# Mutations in a minibinder against the molybdopterin synthase sulfur carrier subunit

The target was the molybdopterin synthase sulfur carrier subunit from Acidobacteriota.

Target sequence: MPASTAKENIEIDLLFFGATADISGVRRVKRRVSPEIKVSKMLEQVLGEYPKLSTLKLLVSLNREYSTGHEIIHDNDELAIFTAVSGG

Starting binder sequence: MNFLKKLFSKENQKKMIKVAKKFFEKLDKKGEFDEKAFKEFMKELKKIIPELKELEDKIKKSVKKIFEDGEDPEDQALIIQVQIAYQAMEYFQ

The predicted pose of the binder on its target:
């Protein structure tokens, strides 16, 4: 029985597509992160891990919905990272 | 600014991704871009967010690039949904 697990790290899926997948070297990876982390803060951590992503204009979805960065990430959430499609 | 609220509505985003998935499934079956299918896609999107008529050309260019990238239709639908949100914020800010 869990005794005192409030504010434990959560686990999320990170997904990368197109040029972001080329830079990260993976399409999908699981990460343990602080509970109640904002999308914008998680993106900062991703950029720290994959610095070449900073050369791209990044767009982010949380659970398959466009994210402005202000949302709180919860356990088992899916965060997808894209680059803007140019020309458009 | 009301259309941006409609665009970011969880309900509307779910409707749009369903419409986009069906569209990319049609393109996948055909194996190439289909102008008729694209017009139907835009017709369905405009029922949800009429203001998207202003972005039709930009959406078309994005669809073509996303389709050419070869991801499966479900991922293509996610990608175009995020692109439309970005284009709308850029165009109407």
């Amino acid at each position: 029985m869990p005794a005192s697990t409030a504010k434990e790290n959560i686990e999320i899926d990170l997904l990368f597509f197109g040029a972001t997948a080329d830079i990260s070297g993976v399409r999908r990876v699981k990460r343990r992160v602080s509970p109640e982390i904002k999308v914008s803060k998680m993106l900062e951590q991703v950029l720290g891990e994959y610095p070449k992503l900073s050369t791209l204009k990044l767009l982010v979805s949380l659970n398959r919905e466009y994210s402005t960065g202000h949302e709180i990430i919860h356990d088992n959430d899916e965060l997808a990272i894209f680059t803007a499609v140019s020309g458009g | 600014m009301n259309f941006l609220k409609k665009l970011f509505s969880k309900e509307n985003q779910k409707k749009m991704i369903k419409v986009a998935k069906k569209f990319f499934e049609k393109l996948d079956k055909k194996g190439e871009f289909d102008e008729k299918a694209f017009k139907e896609f835009m017709k369905e999107l405009k029922k949800i967010i009429p203001e998207l008529k202003e972005l039709e050309d930009k959406i078309k260019k994005s669809v073509k690039k996303i389709f050419e990238d070869g991801e499966d239709p479900e991922d293509q639908a996610l990608i175009i949904q995020v692109q439309i949100a970005y284009q709308a914020m850029e165009y109407f800010q």

Every structure and binding outcome described here was predicted by computation rather than measured.

## Trial 1: Q13I+K58Q+E71M

Q13I+K58Q+E71M was a far poorer predicted binder than the starting design and was discarded. Binder Q13 had hydrogen-bonded to the backbone of target Y66, K58 had grazed target G88, and loop residue E71 had formed a salt bridge with target R27. The variant could not be placed reliably on the target. Nonpolar side chains at 13 and 71 cannot make those polar bonds, a plausible cause, although the mutations were not separated here.

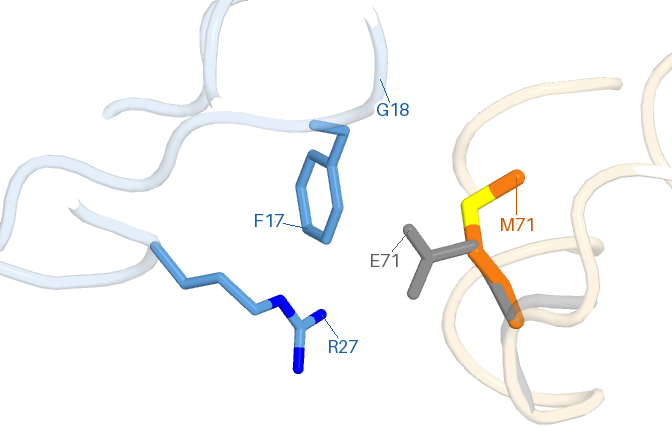
E71M with the variant overlaid on the earlier pose, showing the old side chain in gray, the new in orange, and target F17, G18 and R27 in blue. The close-ups each come from a single predicted structure, whose polar contacts are dashed; a bond that most other predictions lack is treated as absent in the text.

## Trial 2: A85L

Predicted affinity fell with A85L, so the starting design was retained. In binder helix 5, A85 had rested against target Y66, whereas the variant's binding mode was uncertain. Leucine may be too long for the space beside this ring.

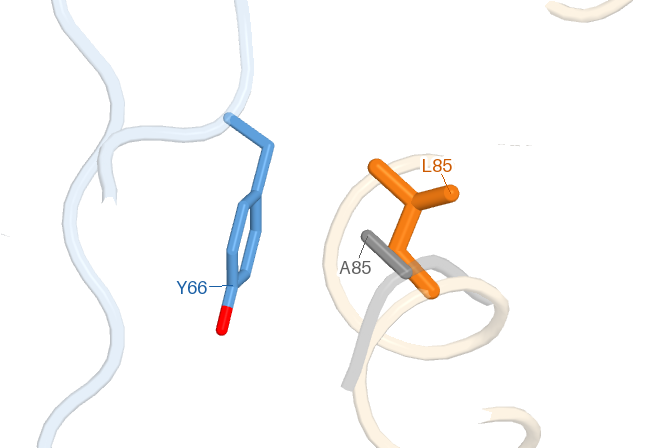
A85L beside target Y66.

## Trial 3: Q13V

Q13V made a poorer predicted binder than the starting design and was dropped. Valine cannot reproduce the side-chain hydrogen bond from binder helix 2 to the backbone of target Y66, and no dependable complex emerged. This suggested that position 13 favors a polar group, consistent with trial 1.

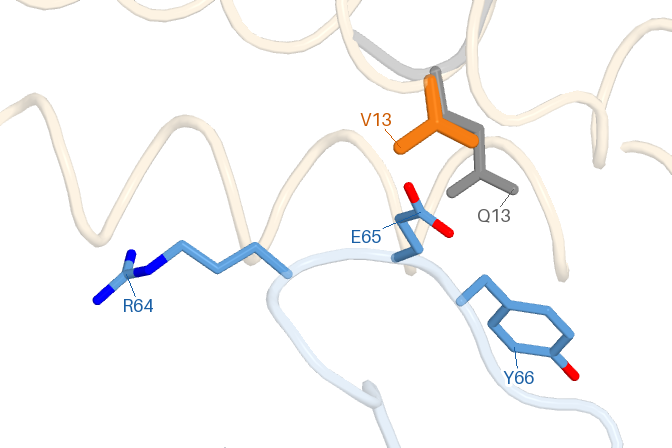
Q13V, superimposed on the earlier pose, near target R64, E65 and Y66.

## Trial 4: K65E

K65E left predicted affinity about the same and was not adopted. In binder helix 4, lysine had lain against target V85. Glutamate kept that contact, also touched target S86, and hydrogen-bonded to its backbone. The position apparently tolerated either charge, and the added contacts brought no evident benefit.

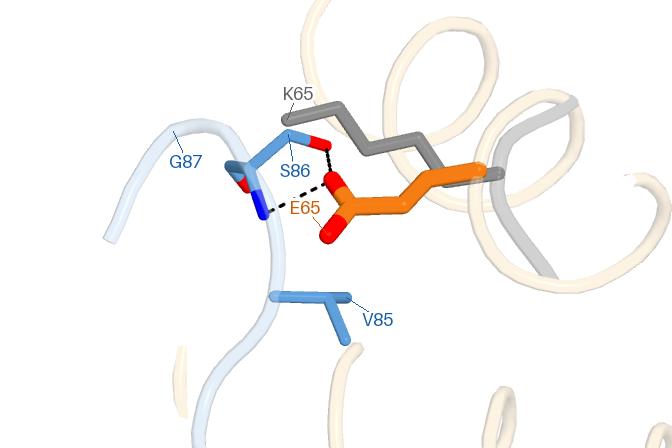
K65E with target V85, S86 and G87.

## Trial 5: L78M

Predicted affinity rose with L78M, which became the best design so far. In binder helix 5, leucine had contacted target R64 and F82, while methionine reached target F17, S61, R64 and A80. Its flexible, unbranched chain may fit this partly nonpolar surface better. Elsewhere, binder K10 went from simple contact to a salt bridge with target E65, and binder Q83 gained contact with target L59.

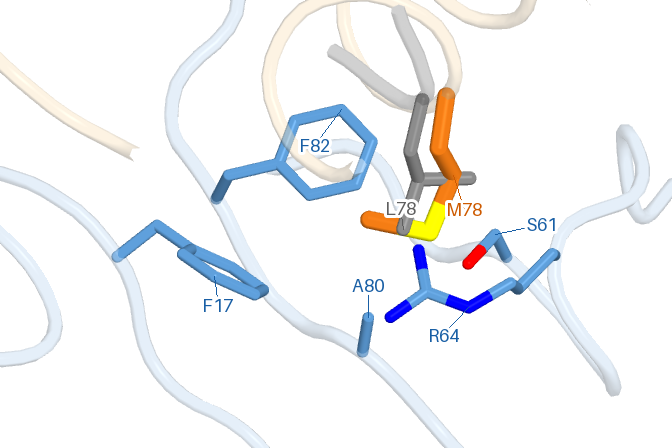
L78M among target F17, S61, R64, A80 and F82.

## Trial 6: K10E

Adding K10E to the L78M design lowered predicted affinity sharply, and the mutation was rejected. Binder K10, in helix 2, had been paired with target E65; the variant had no well-defined placement. Reversing the charge probably replaced attraction with repulsion.

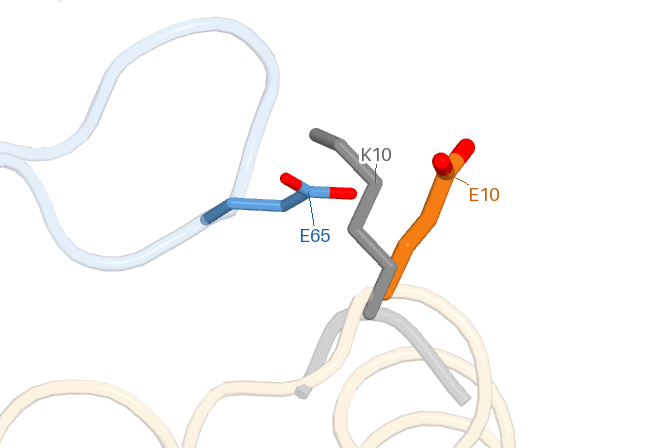
K10E near target E65.

## Trial 7: Q83K

Q83K yielded a much poorer predicted binder than the best design so far and was set aside. Binder Q83, in helix 5, had nestled against target L59, A84 and V85 and hydrogen-bonded to the V85 backbone. With lysine, the complex could not be modelled convincingly. A neutral amide, able both to donate and to accept hydrogen bonds, likely suits these nonpolar surroundings better than a charge.

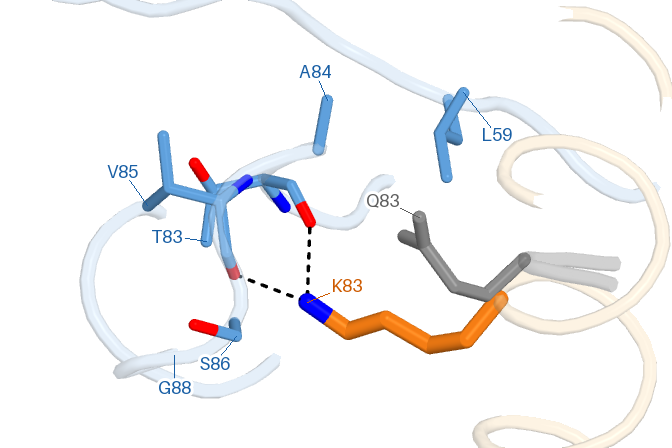
Q83K with nearby target residues, including L59, A84 and V85.

## Trial 8: I17G

With I17G, predicted affinity was essentially unchanged, and isoleucine was retained. Binder I17, in helix 2, had only brushed target R64, and glycine made no persistent contact. There was apparently little to lose at the interface.

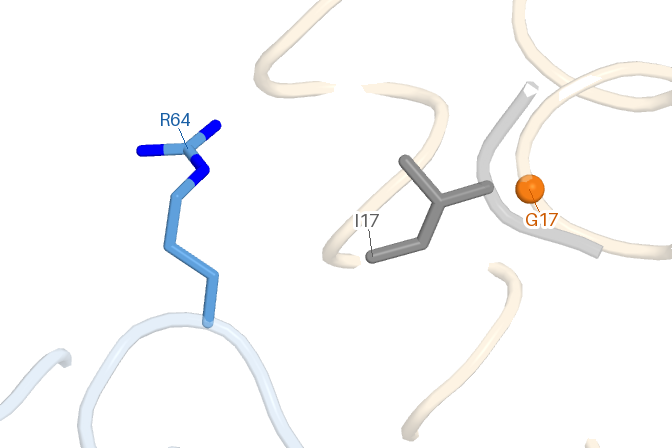
I17G near target R64.

## Trial 9: L7V+Y86H

L7V+Y86H was a better predicted binder, and both mutations joined L78M. Position 7, in binder helix 1, had no lasting target contact before or after. In helix 5, Y86 had touched target K57 and L59 and hydrogen-bonded to K57, whereas histidine kept only L59. Binder Q83 gained a hydrogen bond to the backbone of target T83. The smaller ring may have let the helix settle differently, but neither mutation was tested alone.

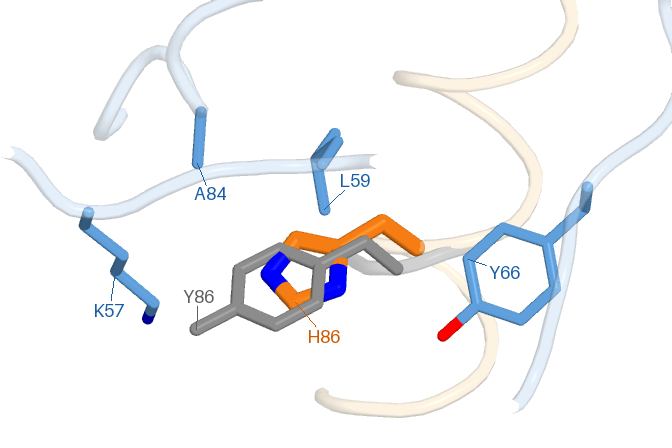
Y86H with target K57, L59, Y66 and A84.

## Trial 10: F8M+H86L

F8M+H86L reduced predicted affinity relative to the best design so far and was not kept. Binder position 8, in helix 1, still contacted target Y66, and position 86 still contacted target L59. However, binder Q83 lost its hydrogen bond to the backbone of target T83. That loss, or the removal of either flat ring, might account for the decline.

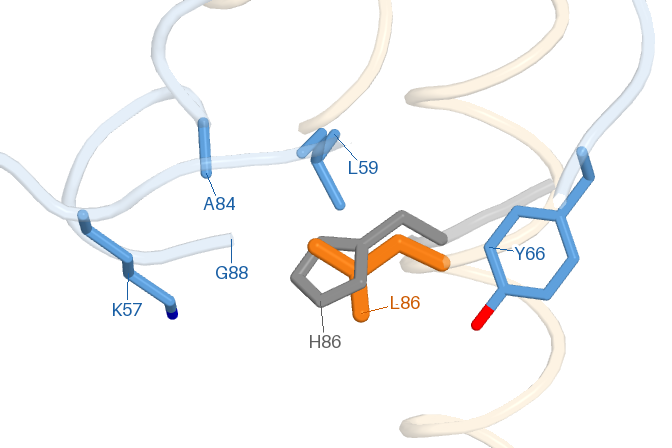
H86L with target K57, L59, Y66, A84 and G88.

## Trial 11: S62A

S62A raised predicted affinity and was carried forward. Both serine and alanine at this site in binder helix 4 sat against target V85, so the contacts alone did not explain the gain. Alanine favors helices and avoids placing a hydroxyl beside a nonpolar valine, and either property may have helped.

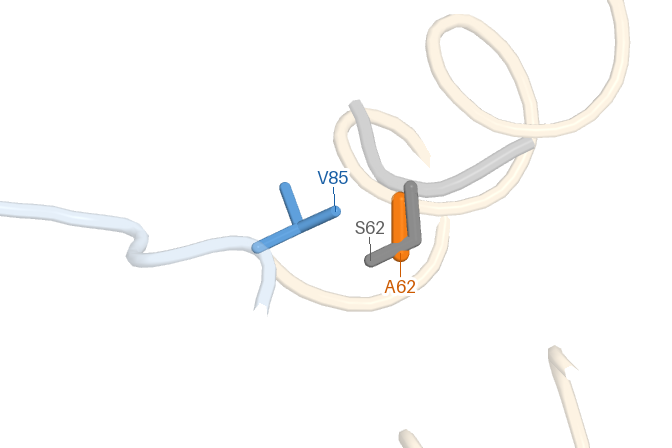
S62A beside target V85.

## Trial 12: F8L+Q81A+A85V

F8L+Q81A+A85V gave a better predicted binder and became the best design so far. Binder positions 8 and 85 both stayed against target Y66, while position 81, in helix 5, had no consistent target contact in either form. Binder K10 gained packing against target E65, and binder Q13 recovered its hydrogen bond to the Y66 backbone.

A smaller residue at 8 and a modestly larger one at 85 may have fitted around the tyrosine together. Valine is shorter than the leucine of trial 2, but the surrounding sequence also differed, and no single mutation could be credited.

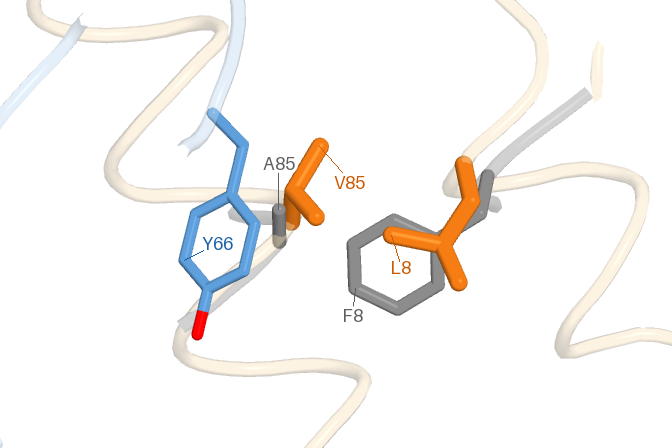
F8L and A85V around target Y66.

## Trial 13: E90N

E90N made no appreciable difference to predicted affinity and was left out. Near the end of binder helix 5, glutamate had skimmed target G87 and G88, and asparagine made similarly faint contact with target K57 and G88. The position appeared peripheral.

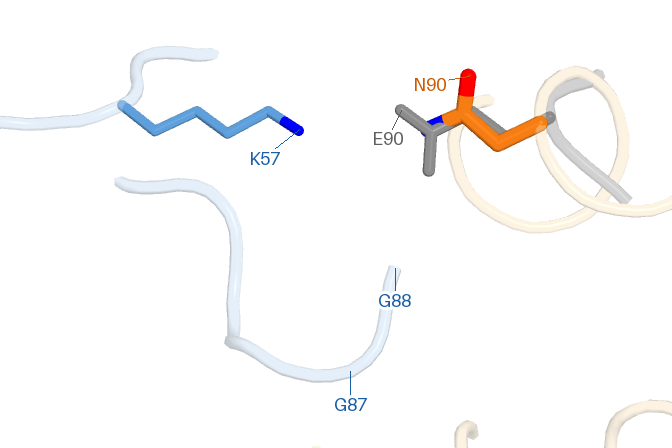
E90N near target K57, G87 and G88.

## Trial 14: D28E

Predicted affinity held roughly steady with D28E, so aspartate stayed. Neither residue at this site in binder helix 2 engaged the target consistently, and the exchange preserved the charge.

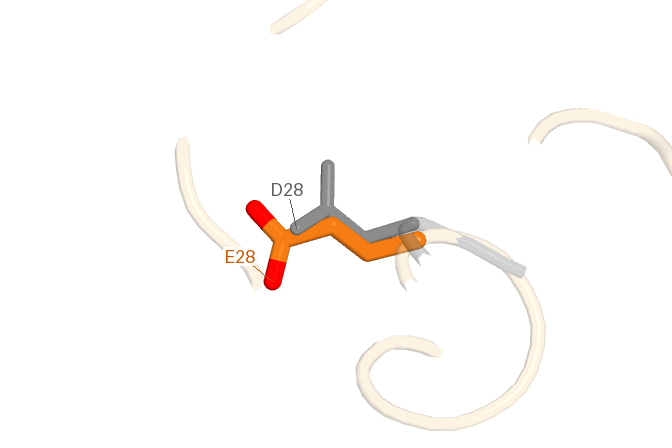
D28E, with no target residue close enough to show.

## Trial 15: E71S+V82P+E90Y

E71S+V82P+E90Y was a far poorer predicted binder and was discarded. Binder E71 had touched target F17, hydrogen-bonded to the G18 backbone and formed the salt bridge with R27. Binder V82, in helix 5, had been seated against target L59, Y66 and F82, while binder E90 was marginal. No reliable bound arrangement was found for the variant. Serine lacks glutamate's reach and charge, and proline could distort the helix, but the individual effects were unresolved.

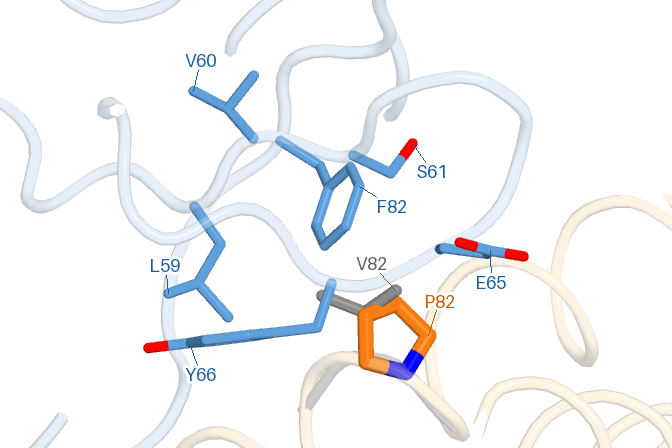
V82P, overlaid on the earlier pose, with target residues including L59, Y66 and F82.

## Trial 16: E71A+V82L

Predicted affinity fell steeply with E71A+V82L, and neither mutation was kept. Binder A71 still touched target F17 but lost the bonds to G18 and R27. Binder L82 kept target Y66 and F82 but exchanged L59 for S61 and E65.

Neighboring contacts shifted too: binder M78 traded target F82 for A80, Q83 lost target L59 but bonded to the T83 backbone, and H86 gained target A84. Lost polar anchoring, crowding by leucine, or both could explain the result.

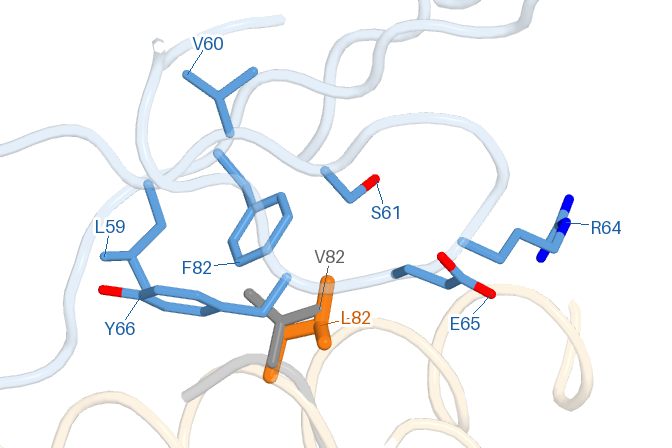
V82L among target residues including L59, S61, E65, Y66 and F82.

## Final design: L7V+F8L+S62A+L78M+Q81A+A85V+Y86H

The best design overall came from trial 12 and was a far better predicted binder than the starting design.

Final binder sequence: MNFLKKVLSKENQKKMIKVAKKFFEKLDKKGEFDEKAFKEFMKELKKIIPELKELEDKIKKAVKKIFEDGEDPEDQAMIIAVQIVHQAMEYFQ

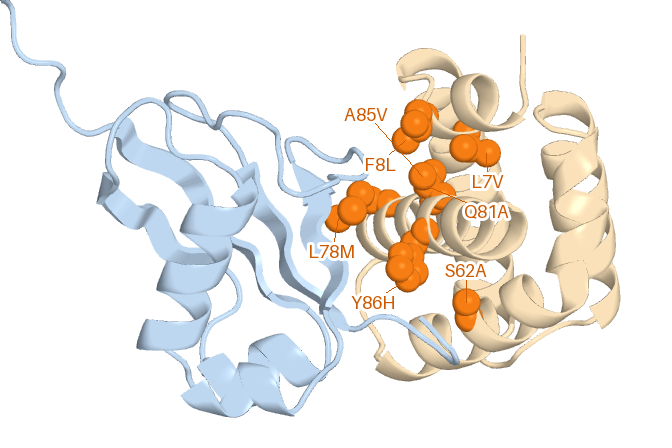
The final complex, with the target pale blue, the binder pale orange, and side chains that differ from the start as orange spheres.

## What the predictions favor against this target

The predictions favor a binder helix that lays closely fitted nonpolar side chains across target F17, L59, Y66 and F82. Here, binder M78, I79, V82 and V85 filled that role, supported by L8 and H86. Single mutations showed a preference for methionine over leucine at 78, and for alanine over serine at 62, facing target V85. The other retained mutations were supported only in combination.

Around this core, the models favor complementary charges: binder K10 near target E65, E71 with target R27, and D75, which was never varied, with target R64. They also favor neutral amides at binder Q13 and Q83, hydrogen-bonded to the backbones of target Y66 and V85, respectively.

The predictions argue against an acid at binder position 10, valine at 13, lysine at 83 and, at least in the starting sequence, leucine at 85. Every variant that replaced E71 had far lower predicted affinity, including those with proline or leucine at 82, although none isolated either position. Keeping both E71 and V82 is therefore the cautious choice.